# Shaping a nanobody against an OCRE domain-containing protein

Target, an OCRE domain-containing protein from Prymnesiophyceae (possibly just one domain): MPAERCFCAAARPPAQRCIDTIYAALVDAKEAAAVATPSETFEPSLDADGKILLELGEKGQYGLEALPDGRVLLFSPLIGPRYYDWDAENEWFYDKADGHLLVELLVRELMHITSVCVNL

Starting nanobody: QVQLVESGGGLVQAGGSLRLSCAASERIRASYELGWFRQAPGKEREFVAAIIWAVTSADYADSVKGRFTISRDNNKNTISLQMNSLKPEDTAVYYCAARRGLLFLRFLEELIHWGQGTQVTVSS

Co-folded model of the target and the binder:
Amino acid sequence: MPAERCFCAAARPPAQRCIDTIYAALVDAKEAAAVATPSETFEPSLDADGKILLELGEKGQYGLEALPDGRVLLFSPLIGPRYYDWDAENEWFYDKADGHLLVELLVRELMHITSVCVNL
Amino acid sequence: QVQLVESGGGLVQAGGSLRLSCAASERIRASYELGWFRQAPGKEREFVAAIIWAVTSADYADSVKGRFTISRDNNKNTISLQMNSLKPEDTAVYYCAARRGLLFLRFLEELIHWGQGTQVTVSS
Repeated sequence: MPAERCFCAAARPPAQRCIDTIYAALVDAKEAAAVATPSETFEPSLDADGKILLELGEKGQYGLEALPDGRVLLFSPLIGPRYYDWDAENEWFYDKADGHLLVELLVRELMHITSVCVNL
Repeated sequence: QVQLVESGGGLVQAGGSLRLSCAASERIRASYELGWFRQAPGKEREFVAAIIWAVTSADYADSVKGRFTISRDNNKNTISLQMNSLKPEDTAVYYCAARRGLLFLRFLEELIHWGQGTQVTVSS
């Protein structure tokens, strides 16, 4: 049977897949935000260099990008820049300093700032 | 809930080309991953190509890189697989598949939606 995690286990580097997956989830979340909070800005974009920008208007902006060394860089308006490393055994991105996962932090912060649940 | 219907299979000579299509019964959400798998007689089903709906980049099995191209048509809820430079070893039933793309798949069970398959036969 094919692998359950990503259709292609031997695909592009994990950081790029992470960025693509997060971006697609943010696009879904924009649709939900447009219904629940239509007057608030929730605008994700993915540029030519593969960097995510999430504009939240007065609430600031998030940035995410894959780094050449395989890490993911998060720019959070709440905590500033954070670096996440790939854990190949568990197949997730985590912060070496405290062990917390990128996805958990991002989902928690966005719920707090925007009240939008992003399904990651 | 989502149903997938493949078309475009057939018999072709080695070196030839075919284009497969897969139509989805519902609007595909941005976070869905869609792709193609194939199964030759007596072999396990293997990955061929996939995309995340909202993203233009695609993933390919090494055996088809440079020969096959996956694409999507947002207006028609379809993905396609352009297969060029076909070889006898590409002979298989080709299946369309779709599921929700998630980062933490090991903690969640997501049902893969499969099409019924379309036969591709490459003769020498």

The site includes a helical stretch of the target from D20 to E31, a loop from E4 to R12, and a patch around V103. All structures and binding verdicts here are predictions drawn from a modeled interface, not measurements. Each design changes the working design, the best binder so far, and is compared with it.

## Design 1

Q: Binder L103, in CDR3, rests against target C18, T21, I22 and V103 and hydrogen-bonds to R5 through its backbone. Binder A58 grazes target R12, and E110 has no stable contact. Were the binder to carry A58->L, L103->K and E110->Y, how would it fare?

A: Far worse, by prediction, with no reliable pose. Placing a charge in a largely nonpolar pocket may contribute.

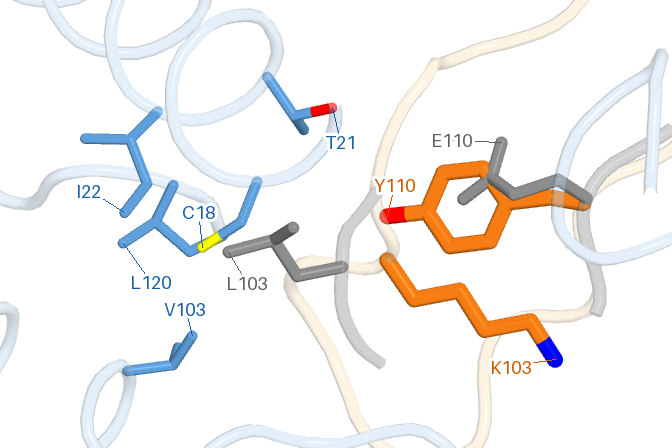
L103->K and E110->Y overlaid on the earlier pose, with old side chains gray, new ones orange, and target residues, including C18, I22 and V103, blue. These views use one predicted model apiece and draw its polar contacts as dashes; some don't hold up in repeat predictions, and the text doesn't count them.

## Design 2

Q: Binder F104 lies against target W92, L101 and V103. Binder R100 grazes target N119, and R106 grazes target R5, E89 and N90. True or false: R100->K, F104->V and R106->A would boost affinity.

A: True, predicted affinity rises, and this becomes the working design. V104 retains only target V103, K100 still grazes N119, and A106 has no lasting contact. These contacts do not explain the gain.

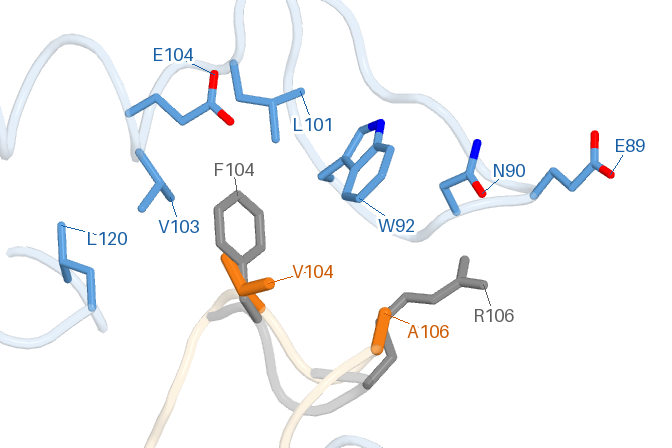
F104->V and R106->A with target E89, N90, W92, L101 and V103.

## Design 3

Q: Binder L103 now nestles among target C18, T21, I22, V103 and L120, sharing a backbone hydrogen bond with L120. Binder E109 has no regular partner. Do L103->F and E109->S improve binding?

A: No, predicted binding is worse. F103 keeps only target C18 and T21, while S109 brushes target R5 and binder W114 gains target E4. The rigid ring may fit the pocket less well than leucine.

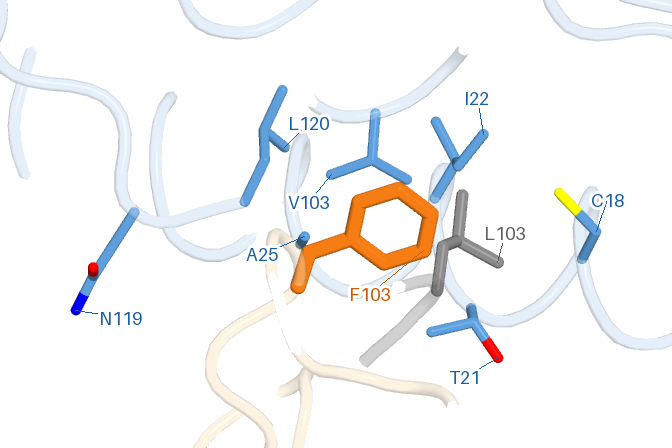
L103->F with target C18, T21, I22 and L120, the old binder overlaid on the new pose.

## Design 4

Q: Binder A30 touches target V27 and hydrogen-bonds to D28 through its backbone. Binder D59 touches target C8 and salt-bridges R12. Binder R99 hydrogen-bonds to the backbone of target E4 and R5 and lies against C6 and F7. What is the effect of A30->F, D59->E and R99->L?

A: Strongly negative, by prediction. No dependable pose emerges, so contacts cannot single out a cause, though leucine cannot make arginine's side-chain hydrogen bonds.

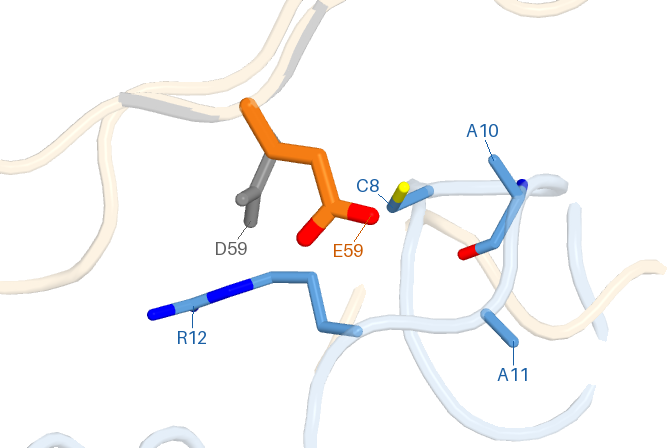
D59->E overlaid on the earlier pose, with target C8, A11 and R12.

## Design 5

Q: Binder L103 occupies its pocket beside target L120, while L111 makes no stable contact. How would a binder carrying L103->F and L111->N fare?

A: It is predicted to bind worse. N111 finds no partner, and F103 again loses target I22, V103 and L120. The same loss with a different companion change points toward the phenylalanine.

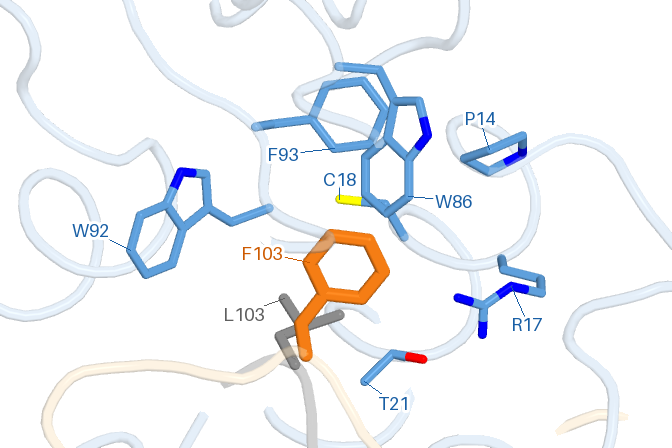
L103->F with target R17, C18, T21 and W92.

## Design 6

Q: Binder A30 contacts target V27 and D28, and L102 skims target T21 and L120. True or false: A30->G and L102->Y would boost affinity.

A: False; predicted affinity stays about level, and the working design stands. G30 keeps the backbone bond to target D28 but loses V27, while Y102 settles against target L120. Elsewhere, binder R29, A54 and K100 gain target E31, V27 and N119 respectively, and V104 loses target V103. Gains and losses may cancel.

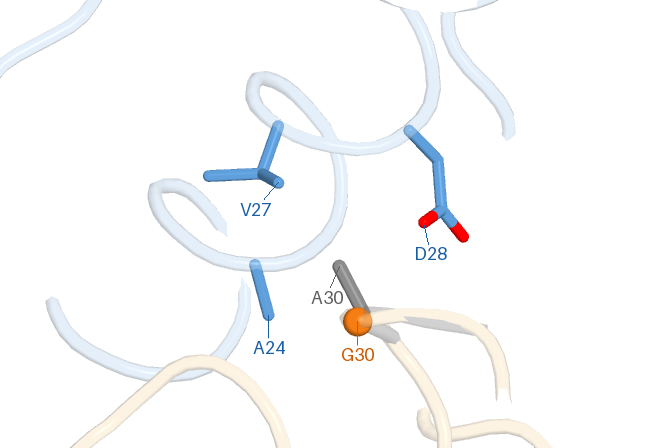
A30->G with target A24, V27 and D28.

## Design 7

Q: Binder A50, in CDR2, touches target F7, and E110 has no lasting contact. Do A50->L and E110->Y improve binding?

A: No, modeled binding worsens. L50 still touches F7, Y110 finds no partner, and binder K100 gains a hydrogen bond to the backbone of target N119. The contacts leave the decline unexplained.

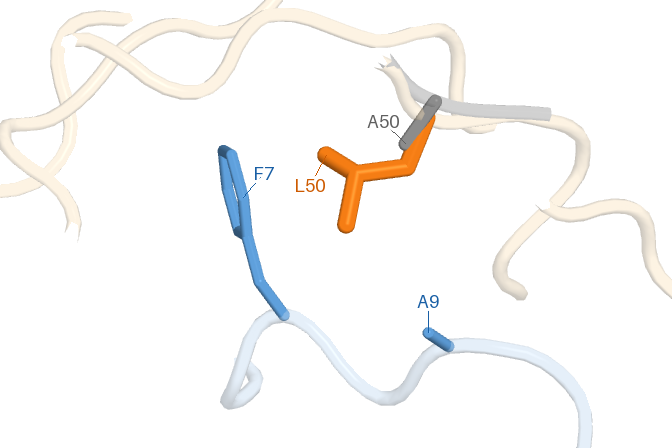
A50->L with target F7 and A9.

## Design 8

Q: Binder S31, in CDR1, sits against target A24 and hydrogen-bonds to D28 through both backbone and side chain. Binder L34 grazes target F7. What is the effect of S31->Q and L34->G?

A: The prediction is strongly negative, without a reliable pose. Glutamine may be too long to reproduce serine's bond, and glycine may loosen the nanobody's fold.

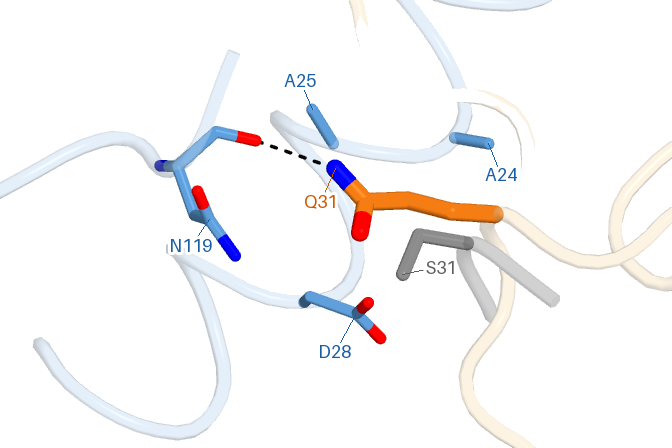
S31->Q with target A24, A25 and D28.

## Design 9

Q: Binder S31 holds target A24 and D28, A98 skims target F7, and L105 has no stable contact. Were the binder to carry S31->P, A98->L and L105->I, how would it fare?

A: Predicted binding is far worse. P31 touches target A24 and D28 without hydrogen bonds, L98 still skims F7, and I105 reaches target V103. Binder A30 also loses its bond to D28, and L103 loses target C18 and I22. Proline has neither a hydroxyl nor a backbone NH, which probably undoes the grip on D28.

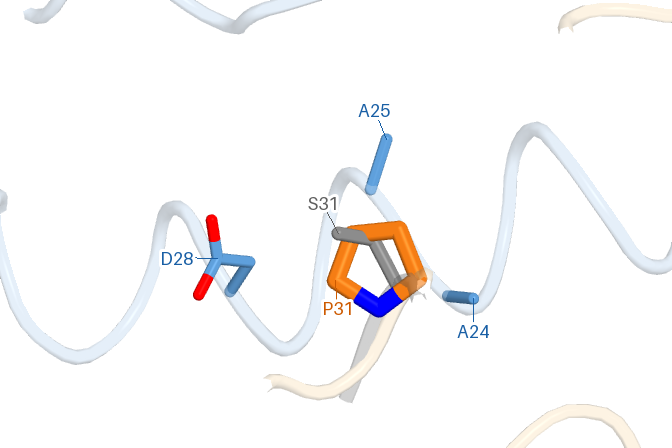
S31->P with target A24, A25 and D28.

## Design 10

Q: Binder A30 contacts target V27 and D28, R99 engages target E4 through F7, and E110 lacks a regular partner. True or false: A30->G, R99->N and E110->D would boost affinity.

A: False; predicted affinity falls sharply. G30 keeps only target D28, N99 keeps only target R5 and F7, and D110 stays unpaired. Binder L103 loses its backbone bond to target L120. Since design 6 tolerates G30, suspicion falls on the other changes, particularly N99.

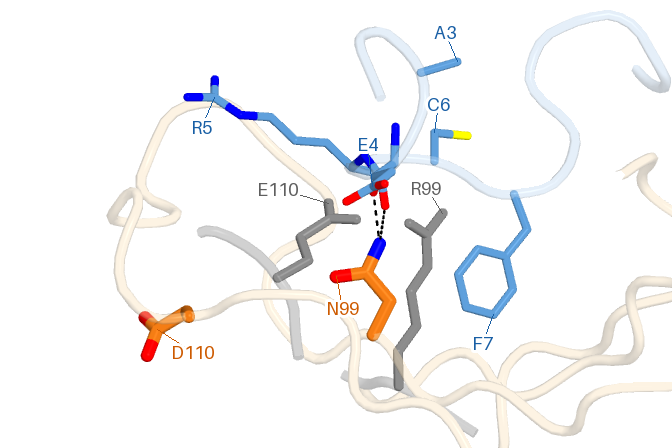
R99->N and E110->D with target E4, R5, C6 and F7.

## Design 11

Q: Binder A54 rests on target A24, and A97 on target F7. Do A54->L and A97->M improve binding?

A: No, predicted binding is far worse, and the pose is uncertain. One or both positions may lack room for a larger side chain.

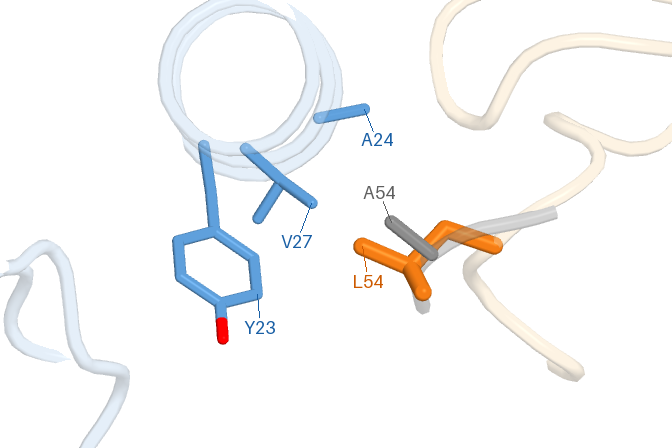
A54->L with target Y23, A24 and V27.

## Design 12

Q: Binder S31 hydrogen-bonds to target D28, R99 engages target E4 through F7, and L105 has no lasting contact. What is the effect of S31->E, R99->E and L105->D?

A: Strongly negative in the model, with no trustworthy pose. The added acids are plausibly repelled by target D28 and E4.

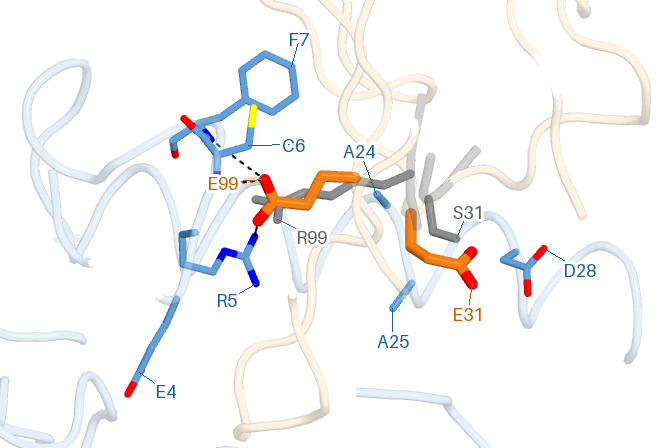
R99->E and S31->E with target E4, R5, F7, A24 and D28.

## Design 13

Q: Binder D59 touches target C8 and salt-bridges R12, while K100 grazes target N119. How would a binder carrying D59->K and K100->V fare?

A: It is expected to bind far worse, and no clear pose emerges. Reversing the charge beside target R12 probably turns attraction into repulsion, though V100 may contribute.

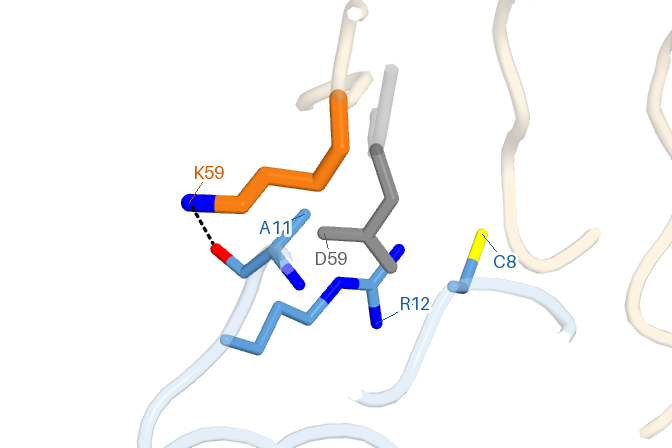
D59->K with target C8, A11 and R12.

## Design 14

Q: Binder G35 skims target F7. Binder R99 bonds to the backbone of target E4 and R5 and touches C6 and F7. True or false: G35->S and R99->Q would boost affinity.

A: True, predicted affinity rises greatly, and this becomes the working design. Neither new residue holds a stable contact, but the pose shifts. Binder E33, F37 and A97 stop packing against target F7, and V55 gains target Y23. Binder D59 and K100 gain hydrogen bonds to the backbone of target R12 and N119 respectively, while E33 and D59 salt-bridge target R17. The benefit probably comes from this rearrangement, and neither change can be credited alone.

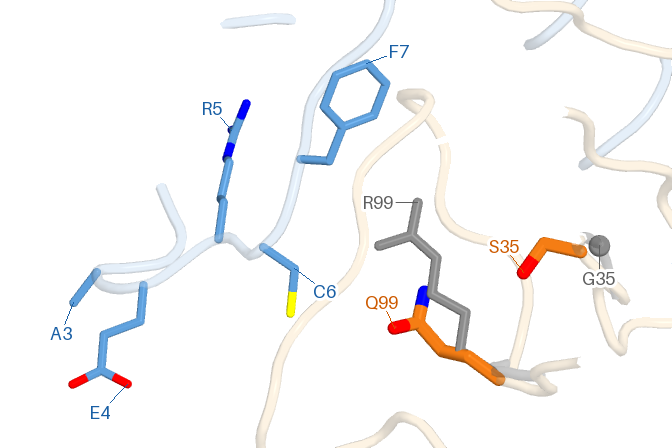
R99->Q and G35->S with target E4, R5, C6 and F7.

## Design 15

Q: Binder E33 salt-bridges target R17. Binder V104 bonds to R17 through its backbone and lies against target W86 and E91. Do E33->D and V104->R improve binding?

A: No, computed binding is far worse, with no dependable pose. Aspartate may fall short of R17, and the new arginine may crowd or repel it.

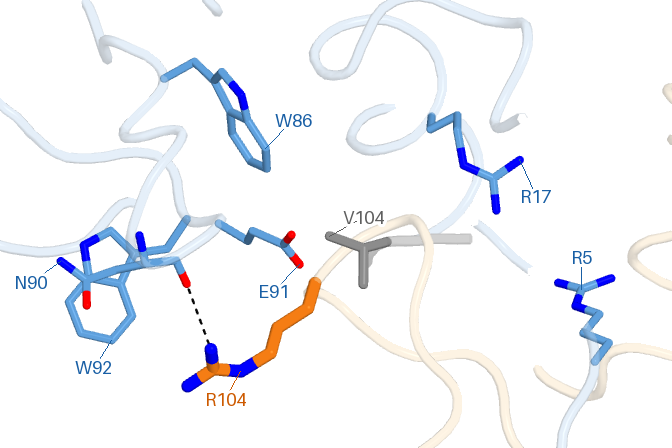
V104->R with target R17, W86 and E91.

## Design 16

Q: Binder R29 salt-bridges target D28, while S31 hydrogen-bonds to D28 and touches target A24. What is the effect of R29->M and S31->K?

A: The predicted effect is strongly negative, and the pose is unresolved. Methionine cannot form the salt bridge, and lysine, despite its complementary charge, may be too long to replace serine.

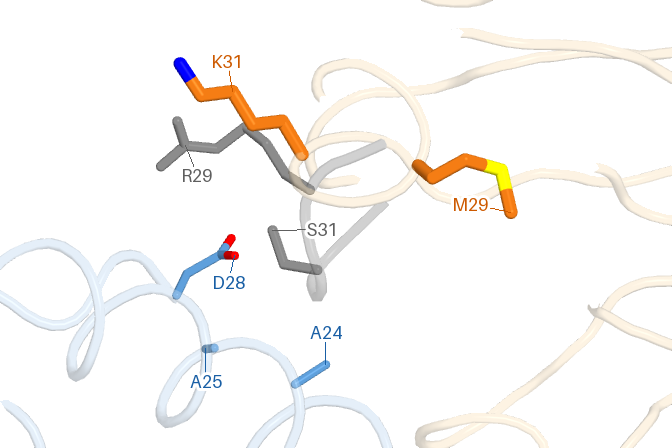
S31->K and R29->M overlaid on the earlier pose, with target A24, A25 and D28.

## What this target wants

The best overall is design 14, which carries G35->S, R99->Q, R100->K, F104->V and R106->A. It is predicted to bind far better than the start, with a confidently modeled interface.

Final sequence: QVQLVESGGGLVQAGGSLRLSCAASERIRASYELSWFRQAPGKEREFVAAIIWAVTSADYADSVKGRFTISRDNNKNTISLQMNSLKPEDTAVYYCAAQKGLLVLAFLEELIHWGQGTQVTVSS

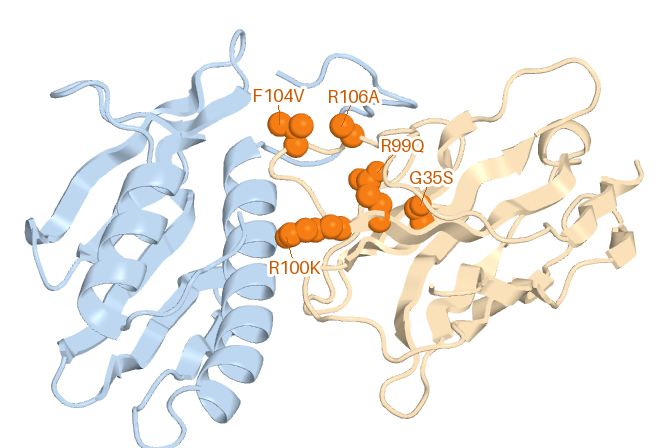
The final complex, with the target pale blue, the binder pale orange, and side chains that differ from the start as orange spheres.

The predictions favor complementary charges: binder R27 and R29 facing target E31 and D28, and binder E33 and D59 facing target R17, with D59 also reaching R12. They favor a small hydrogen-bond donor at binder position 31, where serine joins the backbone of A30 in holding target D28.

For packing, they favor aliphatic side chains of modest size. Binder I52, A54 and V55 line the target helix from D20 to A24, L103 meets target T21 and V103, and V104 meets target W86 and E91. Binder S35 and Q99 are favored as a pair, apparently for the pose they allow.

Because changes always come in groups, individual penalties remain inferences. Still, the predictions argue against long side chains or proline at binder position 31, a positive charge at 59, phenylalanine or lysine at 103, and extra bulk at 50, 54 or 97.